# Reading the interface of a minibinder for a MerR family regulator

The target, a Staphylococcus MerR family transcriptional regulator or one domain of it: MEQFETSDSAVDLKDIDFAWDQLITDEDELVEAGYPQDLLEKWIKDGVIQPFSPRGNKRHFYSKDVFVATVHHVLQT

The starting binder, 83 residues long: SKLAKKFKRLVSLAKSKRGQRLVNELFEIMQEIIREKGSEELVNLLIALLNLLIFVYKNVPEEEGEEIIEEVIEKLKEKREKQ

Folding the sequences together gives this model.
Amino acid sequence: MEQFETSDSAVDLKDIDFAWDQLITDEDELVEAGYPQDLLEKWIKDGVIQPFSPRGNKRHFYSKDVFVATVHHVLQT
Amino acid sequence: SKLAKKFKRLVSLAKSKRGQRLVNELFEIMQEIIREKGSEELVNLLIALLNLLIFVYKNVPEEEGEEIIEEVIEKLKEKREKQ
């Protein structure tokens, strides 16, 4: 009854053992959450997070990579 | 504070006792980090993390949300022990 209602065009929930580490977010959501864009660009340049653009308009990231990057950055600063 | 306000929002989304315990534990760890290292930039980044957690928690089954928070807690604890 409870479903992951994040519409992910690449994933069918019926056929996959779903895990939170496959959740994606887009750049607009990260900026709205409060991530500075220059920080996101630095993380991309350093290879900390990997952008992908399924149809070439918005960059997407795996949410787990962003959480890990955030925790790592908080603890280093 | 803005951090406490975002935390209250996340607490309200946690319906299970396990979820509530995890969210409270996360808040305690974040407060310790702020007390030790506090800067405006660090506080803002923790707020961004909370905003993202709120967004994800609303869009996944609660058990998945609990796993996300638990992993964030584990990462924060692991790195602090090495400092």

The site is mostly helical. It includes the target's stretch from V66 to T77, the region around A33, G34 and Y35, and a patch near W20 and L23. The binder faces it mainly with helices 3 and 4.

All structures and binding effects here come from computation, not measurement. Each variant is built on the baseline, the best design so far, and compared with it.

## F55K and E78K

Problem: Is the F55K/E78K variant predicted to gain or lose affinity for the target?

Solution: It gains predicted affinity and becomes the baseline. F55, in helix 3, only grazes the target's E29, whereas K55 forms a salt bridge with the target's E32. Lysine plausibly suits this acidic edge better than an aromatic ring. E78K, in helix 4, has no lasting target contact before or after, but its contribution cannot be separated out.

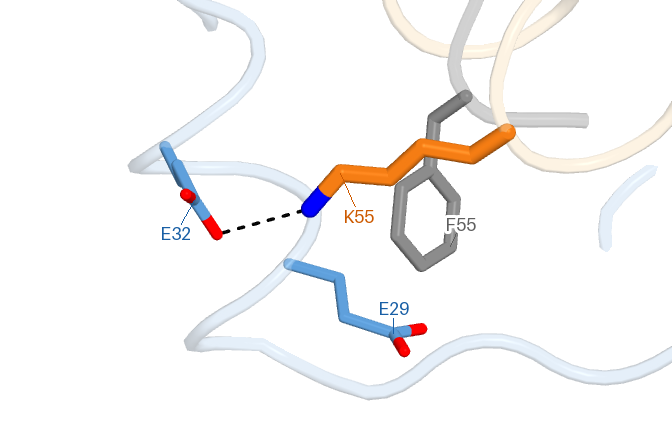
F55K beside the target's E29 and E32, with the old side chain gray, the new one orange and target residues blue. Dashes in these pictures mark polar contacts in a single prediction; only those that persist from model to model count as bonds in the text.

## N51R and K79S

Problem: Is the N51R/K79S variant expected to bind the target worse or better?

Solution: Worse, by prediction, so the baseline stays. In helix 3, R51 keeps the asparagine's hydrogen bond to the backbone of target A33. In helix 4, K79 lies against target H72 and L75, while the shorter serine reaches only L75. That lost reach may outweigh a new salt bridge from binder K55 to target E29, though either substitution could be responsible.

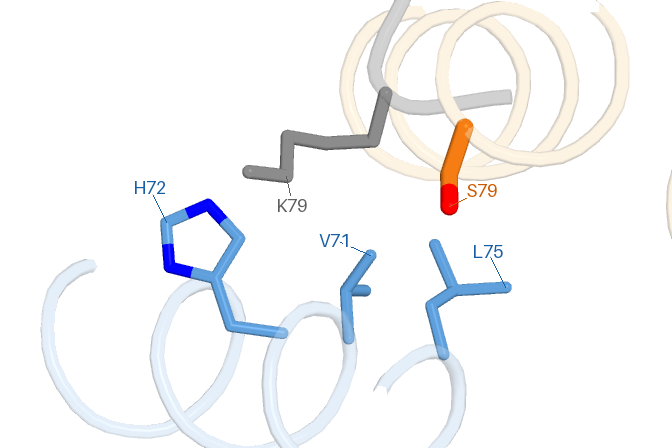
K79S with the target's V71, H72 and L75.

## L76F

Problem: Should L76F be a priority when choosing binders to make?

Solution: Yes; predicted binding rises, and F76 is carried forward. Leucine at this helix 4 position touches target V71, while phenylalanine covers both V71 and L75. Binder I33 also gains contact with L75. The larger ring probably fills this hydrophobic patch more completely, offsetting a lost salt bridge between binder E71 and target K64.

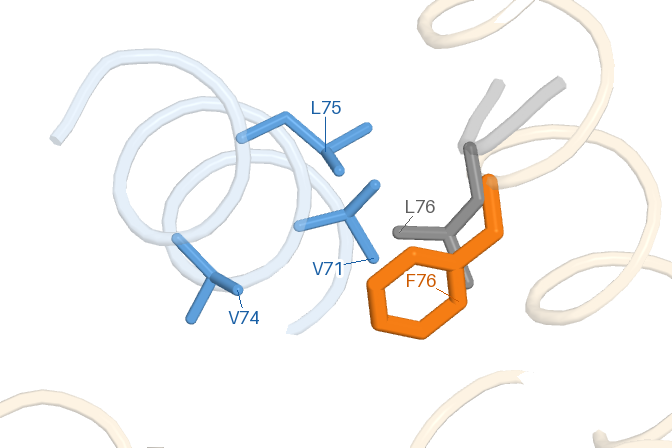
L76F with the target's V71, V74 and L75.

## L53Y and F76Y

Problem: Do L53Y and F76Y together strengthen predicted binding?

Solution: No, predicted binding gets much weaker, and neither is kept. Y53, in helix 3, meets target F67 as the leucine does. Y76 holds on to target L75 but loses V71, and binder V72 shifts from target F67 to V71. Both tyrosines bring a hydroxyl into greasy surroundings, a likely cost that cannot be assigned to either alone.

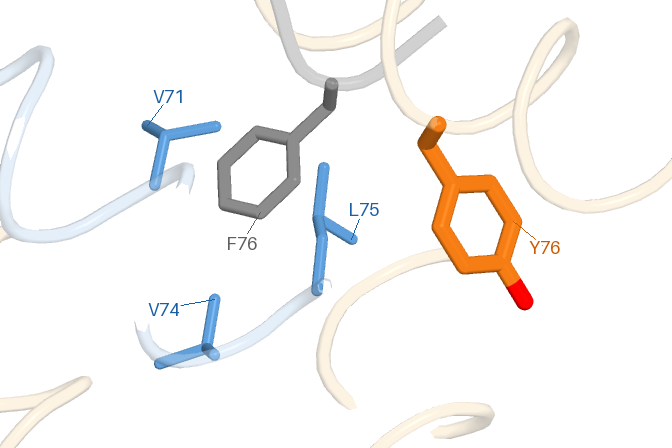
F76Y with the target's V71, V74 and L75.

## A48K and Q83E

Problem: What consequence do A48K and Q83E have for modelled binding?

Solution: Modelled binding becomes far weaker, and the variant is dropped. It yields no reliable bound structure, so there are no new contacts to read. In the baseline, A48 in helix 3 nestles against target G34 and Y35, and the terminal Q83 hydrogen-bonds to the backbone of target L75. Lysine may be too long for the first spot, and glutamate cannot donate a side-chain hydrogen bond at the second.

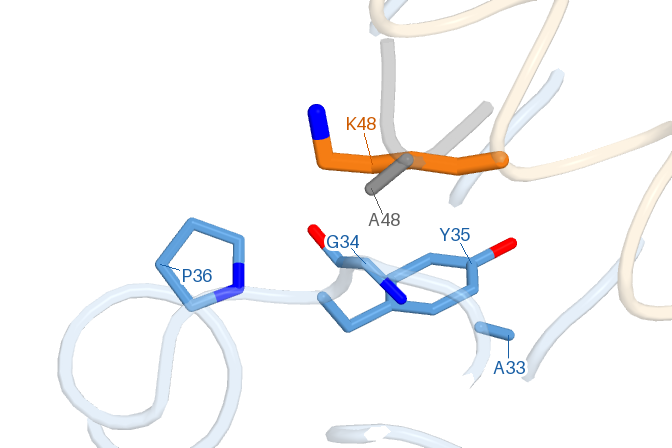
A48K with the target's A33, G34, Y35 and P36.

## A48G

Problem: Where does the A48G variant stand relative to the baseline in predicted binding?

Solution: Far behind in the prediction, so alanine stays. Without the methyl group that rests on target G34 and Y35, G48 only brushes A33 and Y35. Binder E64 and V72 also lose their contacts with target A19 and F67. Glycine probably leaves a gap, and its flexibility may loosen helix 3.

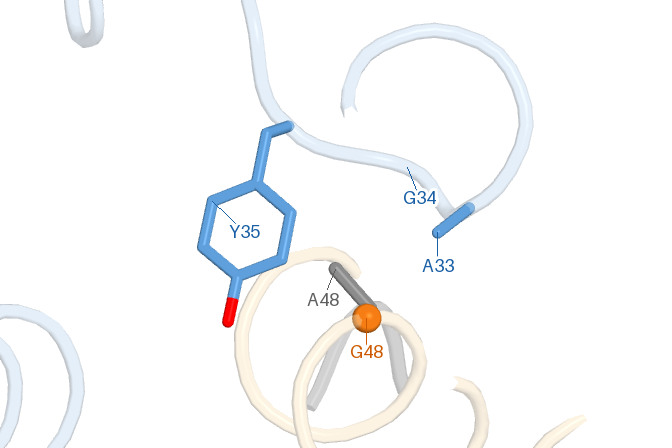
A48G with the target's A33, G34 and Y35.

## L45A

Problem: Does the L45A variant gain or lose predicted affinity?

Solution: It loses a great deal of predicted affinity and is set aside. L45 reaches from helix 3 to target Y35, L39 and H73, linking two parts of the site. Alanine only skims target T70, H73 and V74. New polar contacts, from binder E41 to target H73 and binder K55 to target E32, apparently cannot replace the hydrophobic bulk.

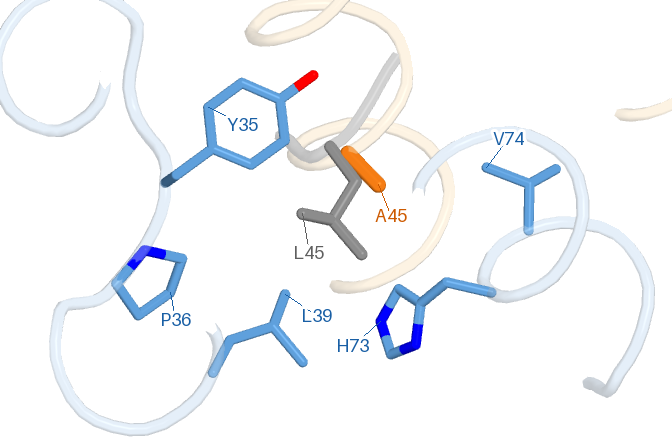
L45A with the target's Y35, P36, L39, H73 and V74.

## L49R

Problem: Is the L49R variant predicted to bind worse or better?

Solution: Much worse, according to the prediction, so L49 remains. This leucine sits in the middle of helix 3, against target F67 and T70. With arginine, no dependable bound arrangement emerges. The likely reason is that a long, charged side chain is hard to bury against an uncharged surface.

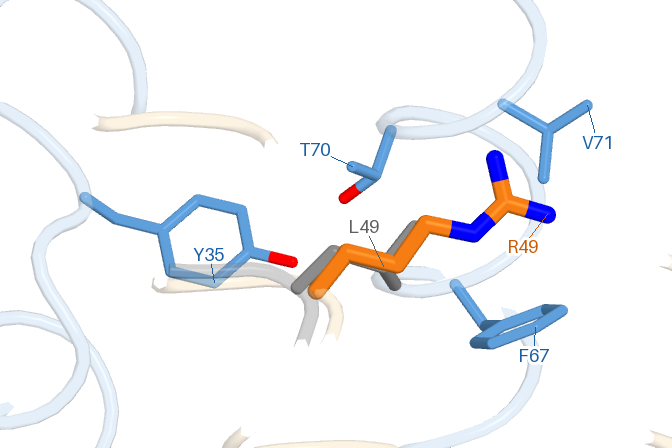
L49R with the target's Y35, F67, T70 and V71.

## I34V and L42I

Problem: Does the I34V/L42I variant deserve priority for making?

Solution: Yes; predicted binding rises, and both substitutions enter the baseline. Position 34, in helix 2, has no persistent target contact with either residue. In helix 3, I42 touches target V74 just as L42 does, and nearby binder L45 now reaches V74 too. The changed shapes may help the helices settle, but the contacts do not reveal which substitution matters.

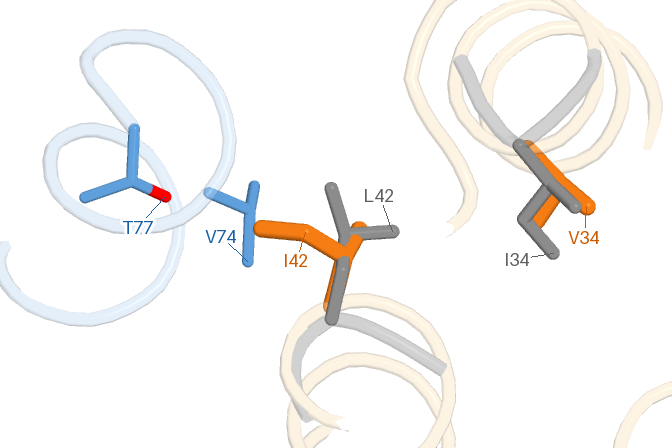
L42I and I34V, shown with the target's V74 and T77.

## A48L

Problem: Does A48L strengthen the binder's predicted hold on the target?

Solution: No, predicted binding gets far weaker, and the baseline is unchanged. Leucine still touches target G34 and Y35, but binder L45 loses target Y35 and L39, and binder I33 loses target L75. Fresh contacts with target T77 and F67 do not compensate. The extra bulk seems to push L45 out of place. Since glycine also fares badly, the space looks alanine-sized.

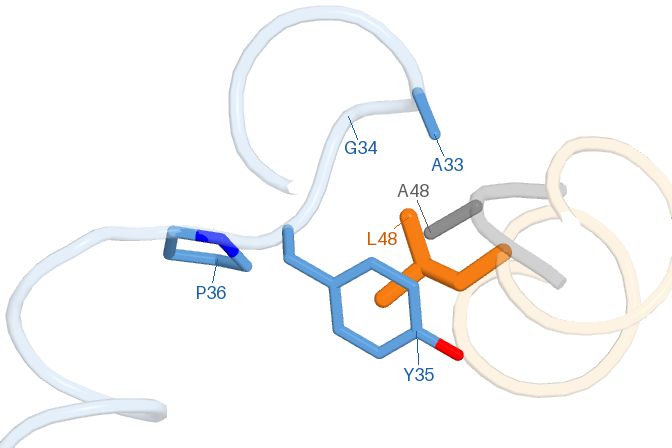
A48L with the target's A33, G34, Y35 and P36.

## E36R and N51D

Problem: What effect do E36R and N51D have on computed binding?

Solution: Computed binding becomes weaker, so neither is retained. Position 36, in helix 2, makes no regular target contact either way. D51 stays against target A33 but loses the backbone hydrogen bond, as expected when an amide donor becomes a carboxylate. Binder R80 and Q83 also let go of target L75. The missing bond is a plausible cause, though N51D is not tested alone.

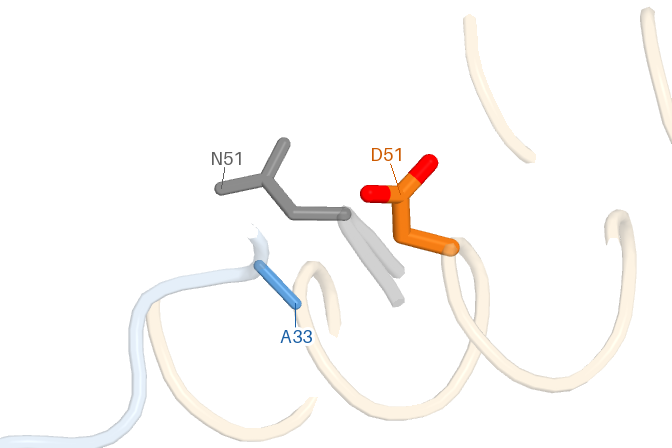
N51D beside the target's A33.

## E71A

Problem: How does the E71A variant compare with the baseline in predicted binding?

Solution: It is about level in the prediction, and the baseline keeps E71. Both glutamate and alanine at this helix 4 position lie against target W20. The starting design has a hydrogen bond here, but the baseline does not, which may explain why the carboxylate is dispensable.

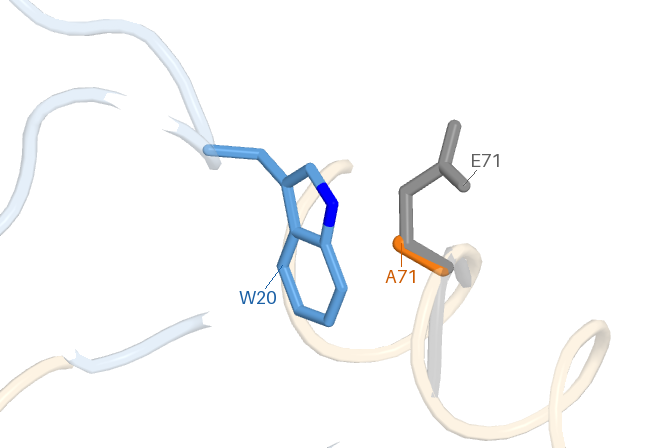
E71A beside the target's W20, with the old binder laid onto the new pose.

## K2R

Problem: Is the K2R variant expected to gain or lose affinity?

Solution: Neither; predicted affinity is essentially unchanged, and K2 stays. Neither side chain engages the target from this spot at the start of helix 1. Exchanging one positive residue for another away from the interface would be expected to do little.

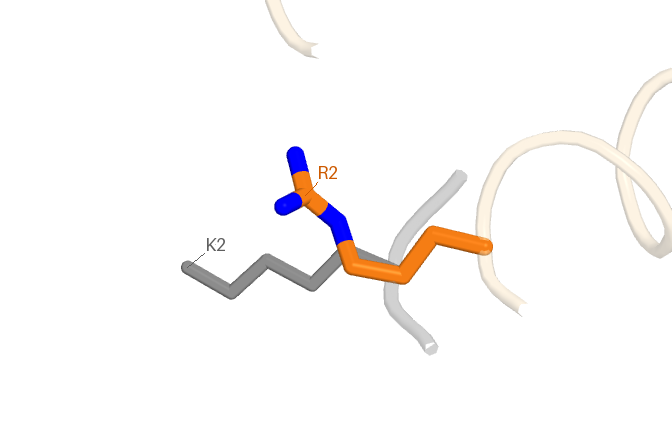
K2R, with no target residue close enough to draw.

## A48G and E63K

Problem: Is the A48G/E63K variant modelled to bind worse or better?

Solution: Worse in the model, and it is not adopted. G48 again trades alanine's snug fit against target G34 and Y35 for a glancing touch on A33 and Y35. Position 63, in helix 4, holds no stable target contact with either charge. The earlier result for A48G alone makes glycine the likely cause.

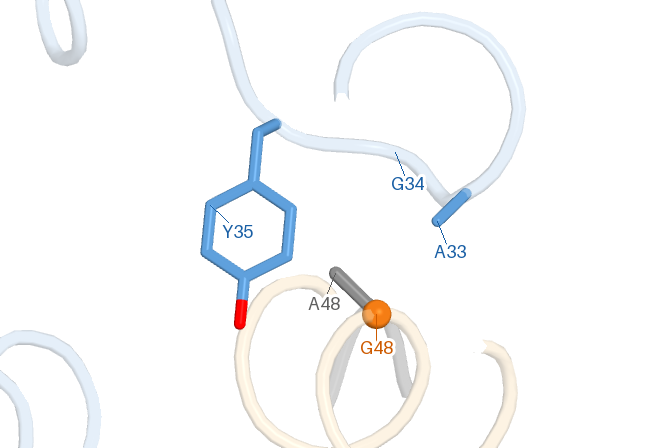
A48G, from the variant with E63K, beside the target's A33, G34 and Y35.

## A48G and E64T

Problem: Should the A48G/E64T variant be prioritized?

Solution: No; predicted binding falls, and the baseline stands. G48 shows the same faint contact with target A33 and Y35. In helix 4, E64 rests against target A19, while the shorter threonine only grazes F18. Both glycine pairs fall less steeply than A48G alone, but the baseline has changed since then, so this does not show a partial rescue.

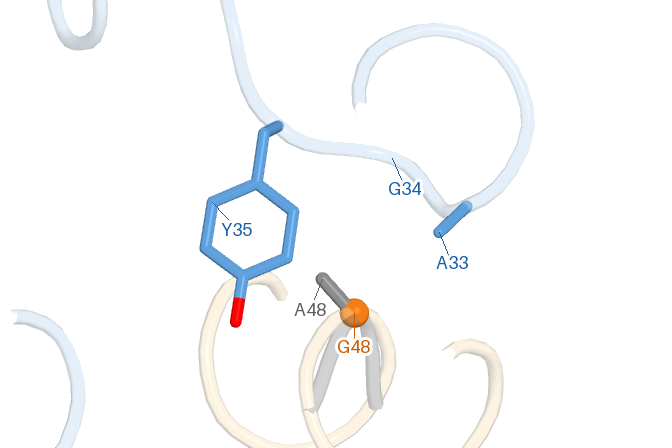
A48G, from the variant with E64T, beside the target's A33, G34 and Y35.

## L10V and V60A

Problem: Do L10V and V60A strengthen modelled binding?

Solution: No, modelled binding gets weaker, so both are left behind. Position 10, in helix 1, has no sustained target contact. A60, in the loop between helices 3 and 4, still meets target L23, as valine does. Farther away, binder I33 loses target L75, Q83 loses its hydrogen bond to that residue, and K79 loses target H72. Smaller side chains may alter the binder's own packing, but the local contacts do not explain the drop.

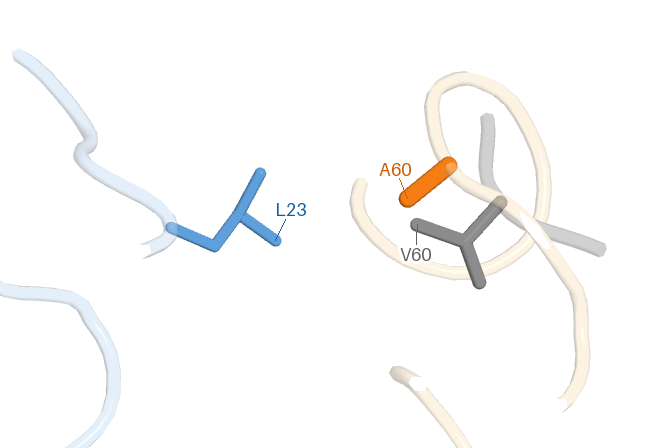
V60A beside the target's L23.

## L45K

Problem: What does L45K do to predicted binding?

Solution: Predicted binding becomes much weaker, so L45 is retained. Leucine here touches target Y35, L39, H73 and V74, while lysine keeps only L39 and H73. Lysine has the length that alanine lacks, yet both fare badly, suggesting that this pocket needs bulk that is also hydrophobic.

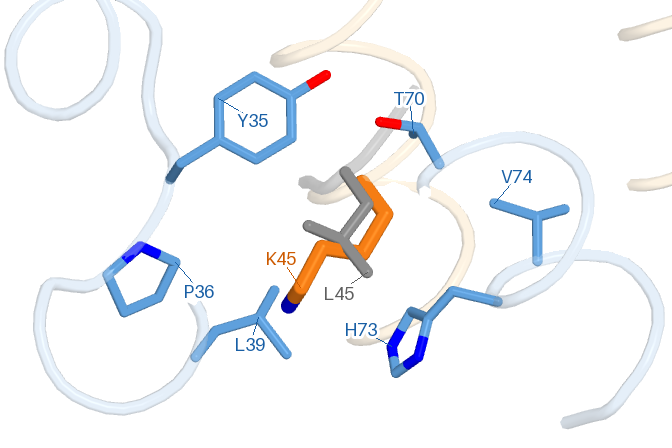
L45K with the target's Y35, P36, L39, T70, H73 and V74.

## E40V

Problem: Where does the E40V variant stand against the baseline in expected binding?

Solution: Roughly level, by prediction, so E40 stays. Although position 40 belongs to helix 3, neither residue keeps contact with the target, which probably explains the tolerance. Binder Q83 stops resting against target L75, with no clear predicted cost.

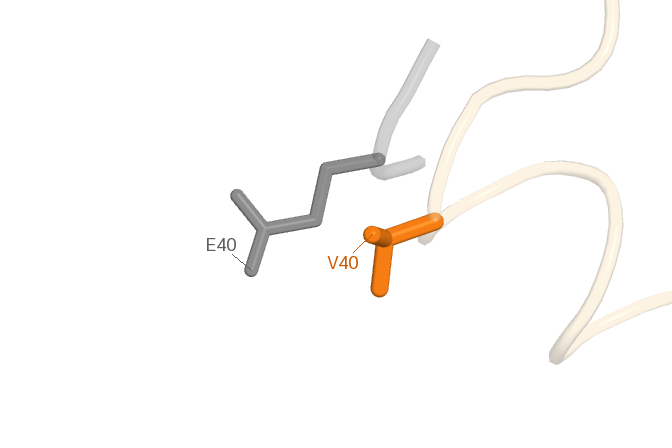
E40V, with no target residue near enough to draw.

## The best design

The best design is the baseline established by I34V and L42I, which also carries F55K, L76F and E78K. Its interface is modelled with confidence, and it is predicted to bind far better than the starting design.

Its sequence: SKLAKKFKRLVSLAKSKRGQRLVNELFEIMQEIVREKGSEEIVNLLIALLNLLIKVYKNVPEEEGEEIIEEVIEKFKKKREKQ

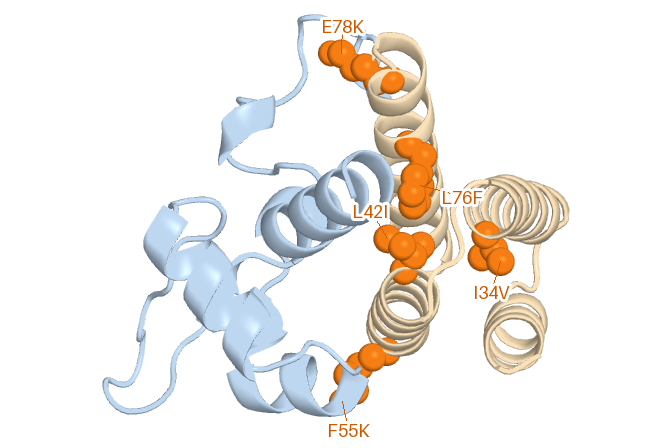
The final complex, with the target pale blue, the binder pale orange and side chains that differ from the start as orange spheres.

## What this target wants

The predictions favor a closely fitted hydrophobic face on binder helix 3. Leucine suits position 45, among target Y35, L39, H73 and V74, and position 49, against target F67 and T70. Alanine suits position 48, against target G34 and Y35. Binder I42, L46, L52 and L53 extend this face, although their individual contributions are not isolated. On helix 4, phenylalanine is favored over leucine at 76, where it covers target V71, V74 and L75.

Around the rim, the evidence comes from paired substitutions and is less certain. It favors K55 near the target's acidic E29 and E32, N51 as a hydrogen-bond donor to the backbone of target A33, and the long K79 across target H72 and L75. Binder positions 2, 40 and 71 tolerate the substitutions tried.

The predictions argue against putting a positive charge at binder position 45 or 49, shrinking 45, making 48 larger or smaller, or placing tyrosines at 53 and 76 together.